The target was a DUF2285 domain-containing protein from Sphingomonadaceae, possibly one domain of a larger chain. Its binding site was a mostly helical surface, with leucines and other nonpolar side chains lying among charged ones. The starting design was an 80-residue helical minibinder.

Target sequence: MVEHEPMIADEAPGGEALTAYDEARLRTYLRLLDADAEGADWREVARIVLNRDPDADHDGSLRCWETHLARARLVAADRHGAMHEALDASGRIRKELP

Starting binder: RRRLTREELESALSRLALVEWQIQLYEAGRFEASAVHPSAAVERAFREVIRDLEEEGLEPQAEFLRELYRQWREILRRAQ

All structures and binding effects here were a prediction model's best guesses, not measurements. Each design was made from, and compared with, the best one so far, called the current lead. Mutations always refer to the binder.

The first design was R15->E + L16->I. Binder R15 had rested on target L30 and formed a salt bridge with D34, while L16 grazed target M83. Predicted binding was reduced. The pose shifted and I16 settled against M83, but E15 put a negative charge beside target D34. Repulsion was the likely cost, though neither mutation was tested alone.

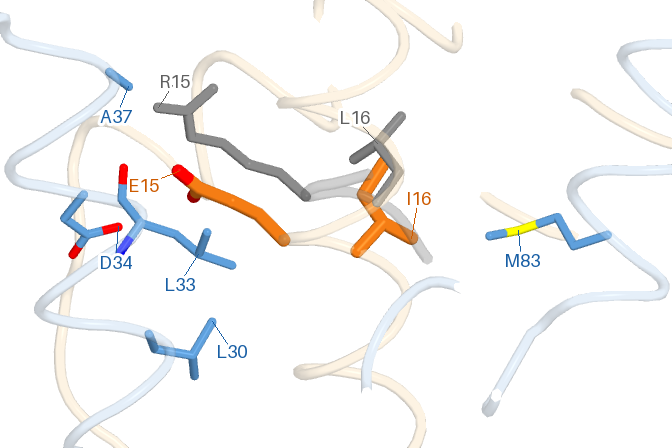
R15->E + L16->I near target L30, D34 and M83, with old side chains gray, new ones orange and target residues blue. In every panel, a dashed line is a polar contact in that particular model; the discussion ignores those that don't recur across predictions.

S14->A removed the hydroxyl from a serine that lay against target A76. Predicted binding was essentially unchanged. The alanine made only light contact with target A76 and H80, suggesting that the hydroxyl contributed little.

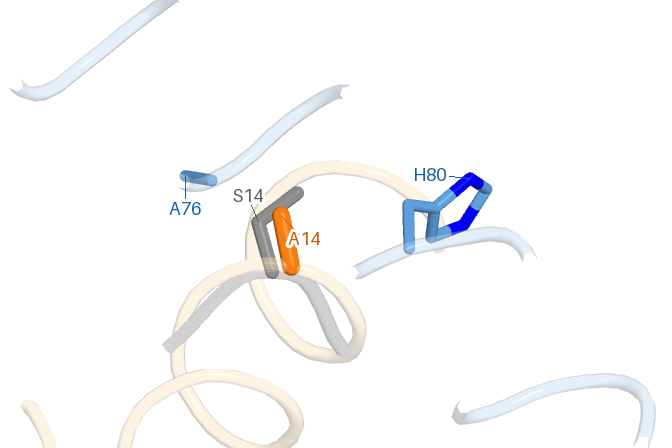
S14->A beside target A76 and H80.

Next came W21->F + A41->S + L65->A. The tryptophan had filled a patch formed by target L18, E23, L26, V75 and R79; A41 had touched target D34, and L65 target L87. The modelled interface improved, and this became the current lead. F21 kept most of the patch, S41 hydrogen-bonded to D34, and A65 only brushed target M83. The pose shifted, bringing the binder's N-terminus to target G91 and R92 while breaking the salt bridges from binder R15 and E20. Smaller side chains may have allowed a better seating, but no single mutation could be credited.

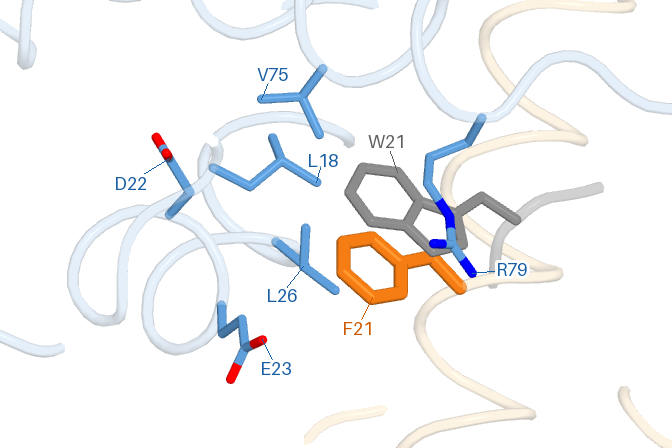
W21->F among target L18, E23, L26, V75 and R79.

In L4->N + A35->H, the leucine had made a backbone hydrogen bond to target R92, and the alanine had skimmed target R27. Predicted binding was sharply reduced. H35 added no real contact, N4 had no stable partner, and binder R6 lost its hydrogen bonds to the target backbone. Release of the N-terminus may have outweighed the return of the R15 and E20 salt bridges.

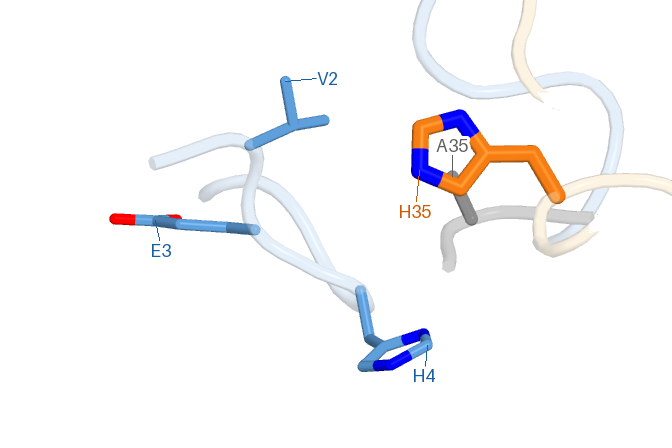
A35->H near target V2, E3 and H4.

L4->R + D52->S changed two residues that held target R92, one through the backbone and the other through a salt bridge. The modelled interface deteriorated greatly. Neither replacement kept a lasting contact, and binder R6 let go as well. Adding a positive charge and removing a negative one probably suited this arginine poorly.

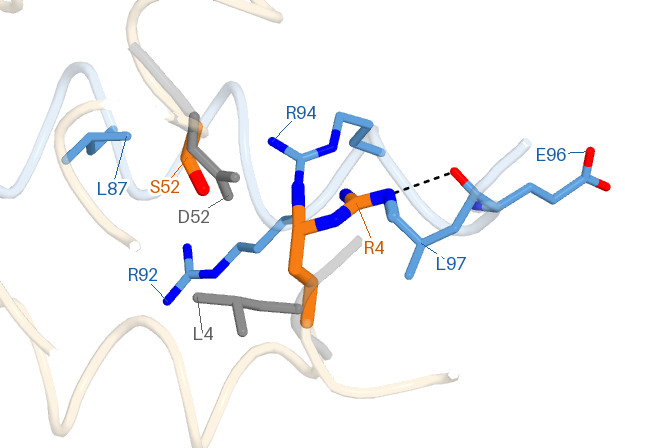
L4->R + D52->S with target L87, R92 and R94.

R30->M + E32->R altered a binder loop in which R30 had paired with target E23 and E32 had no regular partner. Predicted binding was much reduced. M30 hardly reached E23, R32 lay against target E3, and the binder's N-terminal contacts disappeared. Losing the salt bridge was a plausible cause, although R32 could have contributed.

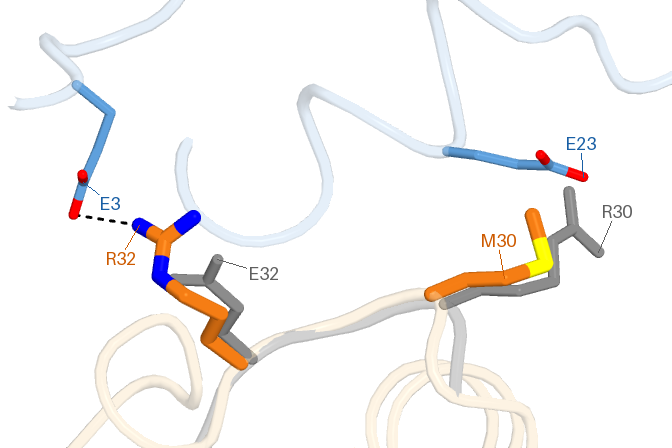
R30->M + E32->R near target E3 and E23, with the old binder overlaid on the new pose.

L13->R + L18->F replaced two leucines of the binder's first helix. L13 had nestled against target M83, H84, L87 and I93, and L18 against target Y29, L30, L33, V75 and A76. The modelled interface deteriorated severely, and the binder could not be placed with confidence. A charge in one largely nonpolar patch, or a bulky ring in the other, could each have been disruptive.

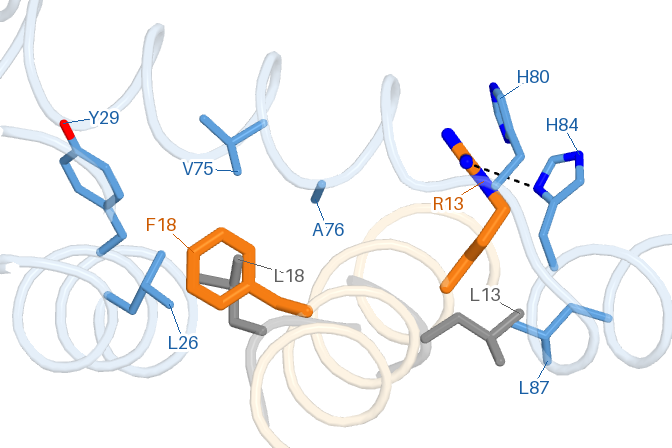
L13->R + L18->F with target Y29, V75, A76, H84 and L87.

S14->A was then tried in the current lead, where the serine lightly touched target L33, A76 and H80. Predicted binding improved, and the mutation was carried forward. A14 stayed loosely beside L33 and A76, and binder R6 lost its hydrogen bonds to the target backbone, so the contacts did not explain the gain. Alanine favors helices and suits nonpolar neighbors, but its earlier neutral result suggested that any benefit depended on context.

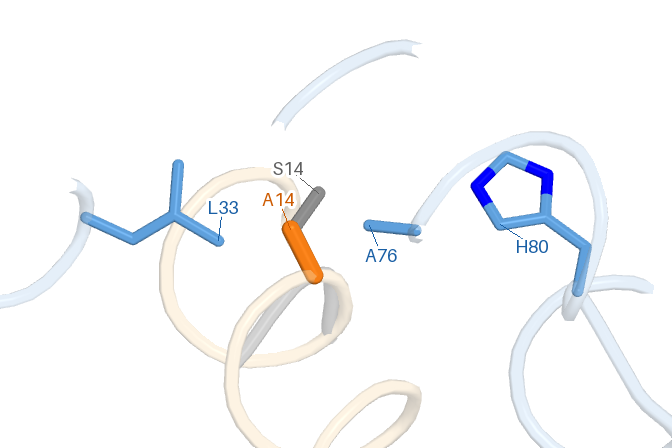
S14->A beside target L33, A76 and H80.

F31->M + H37->Y followed. F31 had only grazed target E23 and L26, while H37 had leaned on and hydrogen-bonded to target R27. The modelled interface improved, making this the current lead. M31 had no consistent contact, but Y37 spread across target R27, L30, R31 and D34 and hydrogen-bonded to D34. Binder R15 also regained its salt bridge to D34. The tyrosine was the likelier contributor, offering both a broad ring and a hydroxyl for the carboxylate.

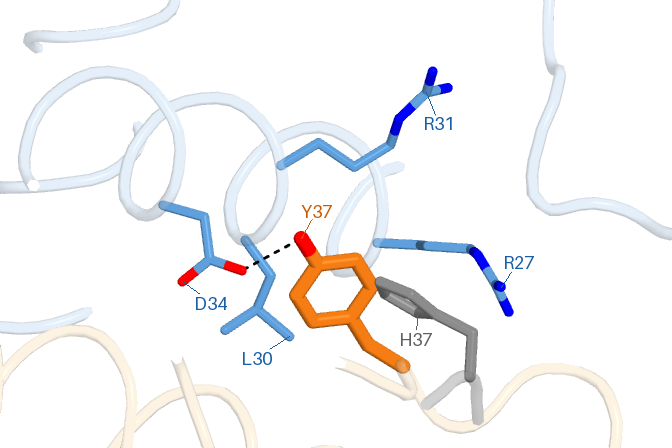
H37->Y against target R27, L30, R31 and D34.

L53->W enlarged a residue that sat on target M83 and L87. Predicted binding stayed about the same. The tryptophan made no stable contact and the pose moved, separating binder R3 and L4 from target R92 while restoring the salt bridge from binder E20 to target R79. These gains and losses apparently balanced.

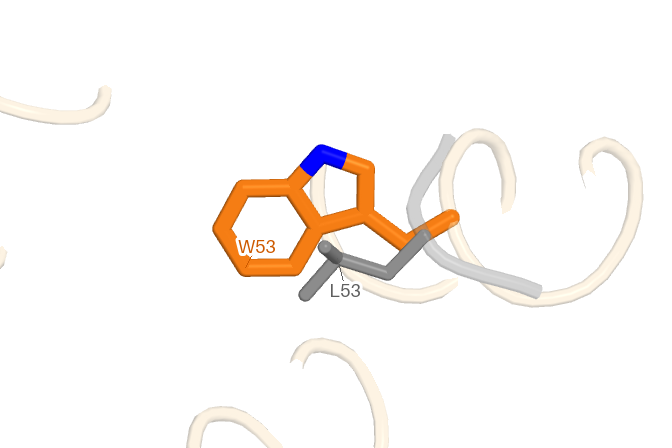
L53->W with the old binder overlaid on the new pose and no target residue close enough to draw.

Y37->W exchanged the ring that covered target R27, L30 and R31 and bonded to D34. Predicted binding was reduced. Tryptophan kept the first three neighbors but lost D34. As a lone mutation, it gave good evidence that tyrosine's reach to the aspartate mattered more than ring size.

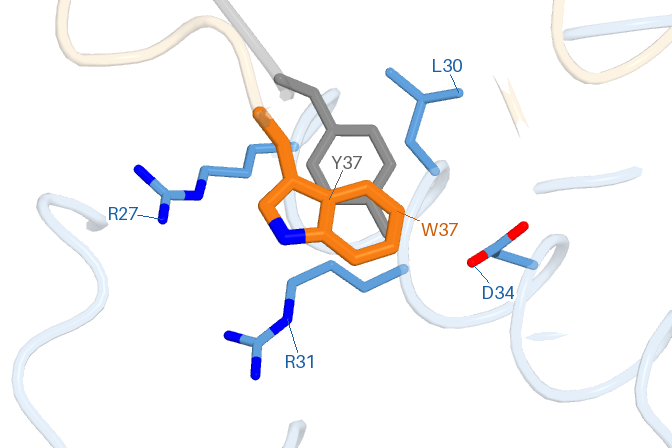
Y37->W with target R27, L30, R31 and D34.

In F21->K + R44->Y, the phenylalanine had contacted target L18, E23, L26 and R79, and the arginine had paired with target E38. The modelled interface showed little net change. Y44 had no settled partner, whereas K21 kept the same neighbors and formed a salt bridge with E23, at the price of lying near positive R79. Lysine's long carbon chain could presumably do some of the ring's packing.

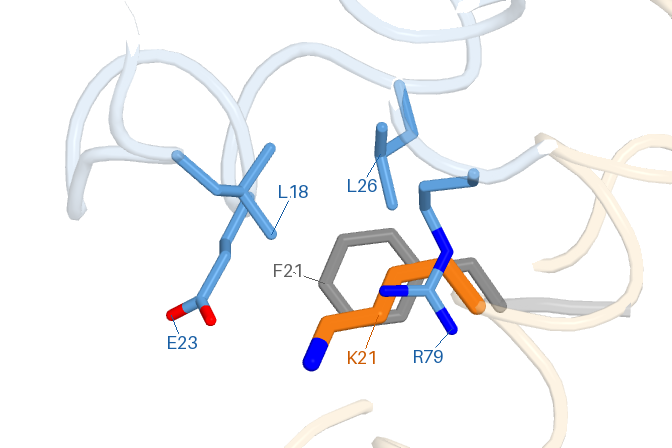
F21->K among target L18, E23, L26 and R79.

Q61->E placed a charge on a side chain touching target A82 and A86. Predicted binding was about level with the current lead. E61 retained both and reached target M83, suggesting that shape counted more than charge here.

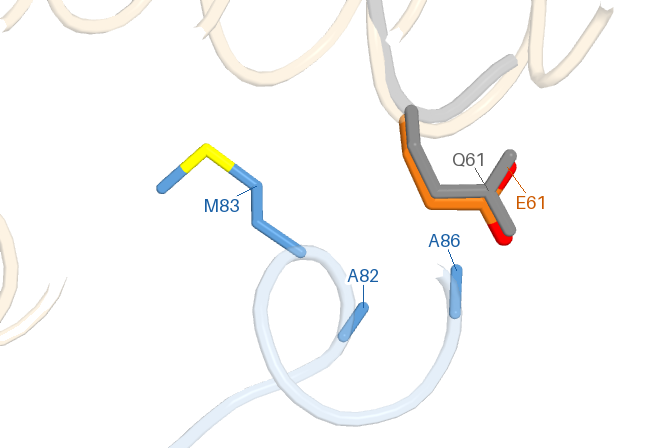
Q61->E beside target A82, M83 and A86.

Y37->P + S41->A + V42->T changed residues around target D34: Y37 and S41 had hydrogen-bonded to it, and V42 had brushed it. Predicted binding fell steeply. P37 touched only target R27, A41 scarcely met D34, and T42 made no lasting contact. Losing the ring's packing along with these hydrogen bonds probably explained much of the damage, and proline may also have constrained the loop.

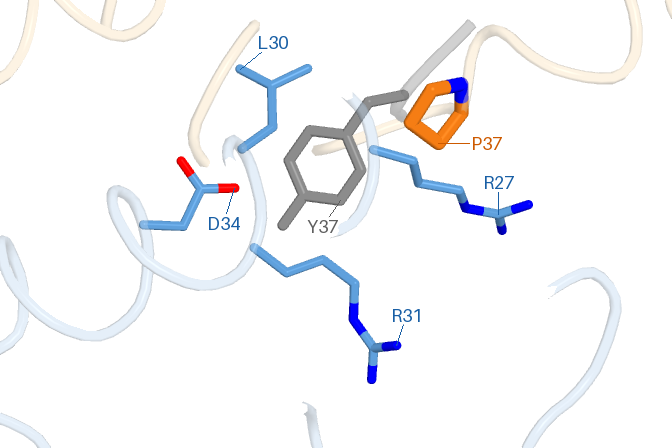
Y37->P with target R27, L30, R31 and D34.

F21->Y + Y37->L added a hydroxyl to the ring near target E23 and L26, and removed the ring spanning target R27 to D34. The modelled interface deteriorated badly. Y21 kept its neighbors and gained a hydrogen bond to E23, but L37 reached only target L30 and R31. The lost R27 and D34 contacts were the likelier cause, in keeping with the other replacements of Y37.

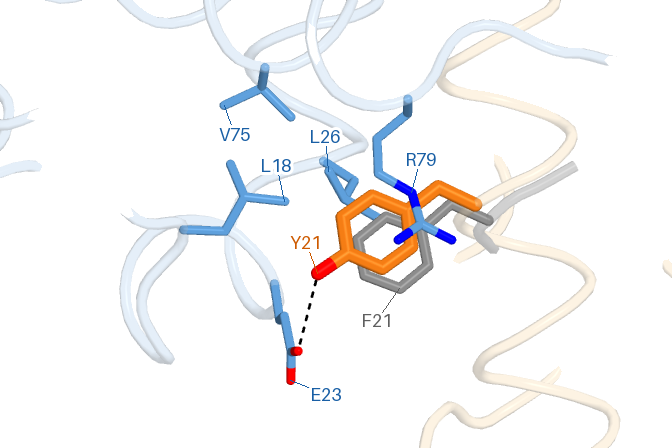
F21->Y among target L18, E23, L26, V75 and R79.

Then came R6->E + Q22->E + S41->A. R6 had lain along target I93 and R94, Q22 had touched target L26 and L30, and S41 had bonded to target D34. Predicted binding was essentially unchanged. E6 left the interface, E22 packed as glutamine had, and A41 made only glancing contacts. The serine's hydrogen bond thus seemed dispensable while Y37 was present.

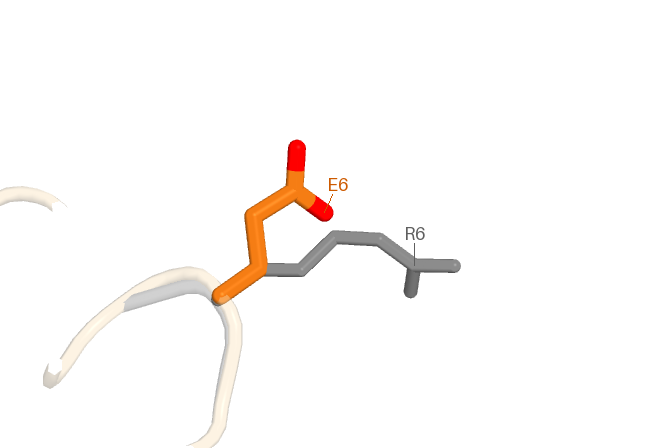
R6->E with the old binder overlaid on the new pose and no target residue near enough to show.

A35->G trimmed a loop residue whose backbone hydrogen-bonded to target R27. The modelled interface was no better or worse overall. G35 remained only loosely near R27, so that bond appeared to carry little weight.

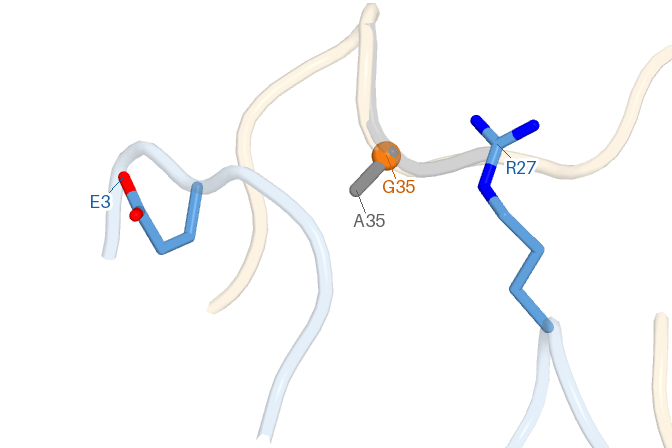
A35->G near target E3 and R27.

In L9->A + P38->F, the leucine had rested on target L87, R92 and I93, and the proline had just reached target R27. Predicted binding held roughly steady. A9 kept faint contact with R92 and I93, and F38 found no partner. New contacts from binder L13 to target M83 and binder S41 to target E38 may have compensated.

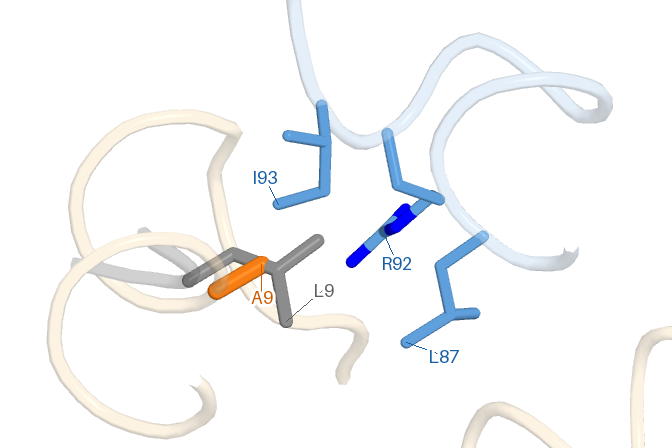
L9->A beside target L87, R92 and I93.

F64->N replaced a ring lying on target M83 with a small polar group. Predicted binding was largely unchanged. N64 did not hold on to the target, implying that this contact was peripheral.

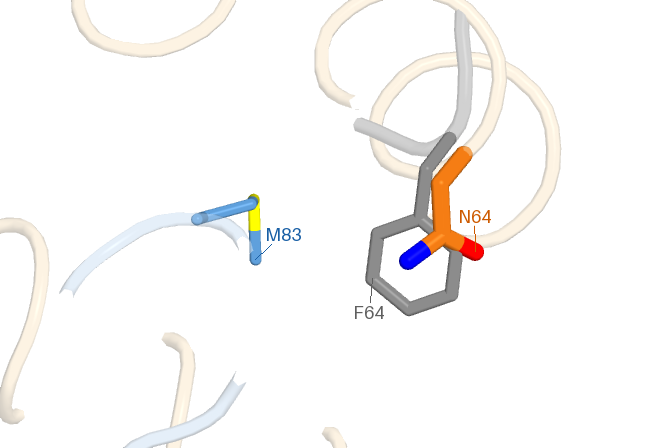
F64->N near target M83.

The best design overall was the lead established by F31->M + H37->Y, which also carried S14->A + W21->F + A41->S + L65->A. Its predicted binding was greatly improved over the start, and its interface was modelled with confidence.

Final binder: RRRLTREELESALARLALVEFQIQLYEAGRMEASAVYPSASVERAFREVIRDLEEEGLEPQAEFARELYRQWREILRRAQ

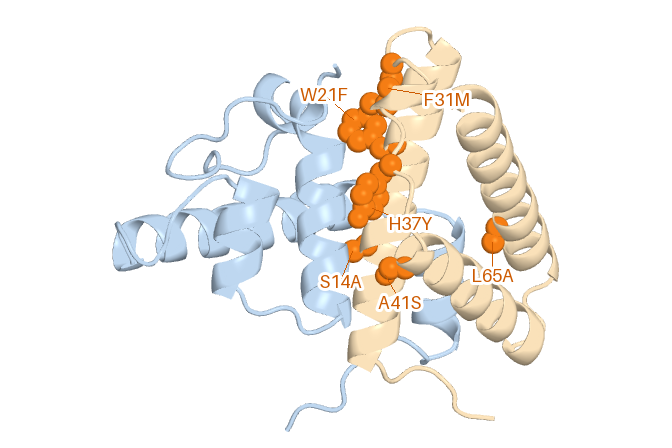
The final complex, with the target pale blue, the binder pale orange and side chains that differ from the start as orange spheres.

The predictions favored a binder whose first helix laid leucines at positions 13 and 18 into the target's nonpolar patches, around L87 and I93 and around Y29, L30, L33 and V75. Alanine suited position 14. Position 21 accepted phenylalanine or lysine against target L18, E23 and L26. The clearest preference was for tyrosine at binder position 37, covering target R27, L30 and R31 and hydrogen-bonding to D34.

Around that core, the predictions favored complementary charges: binder R15 near target D34, binder R30 near target E23, and binder D52 near target R92, with binder L4 retained. These preferences, like those for the two leucines, rested on combined mutations. Binder positions 6, 9, 22, 44, 53, 61 and 64 tolerated the changes tried, without gain. The changes to avoid, by these predictions, were an acid at position 15, the pairing of charge at 13 with bulk at 18, and replacements of Y37 that gave up its contact with target D34.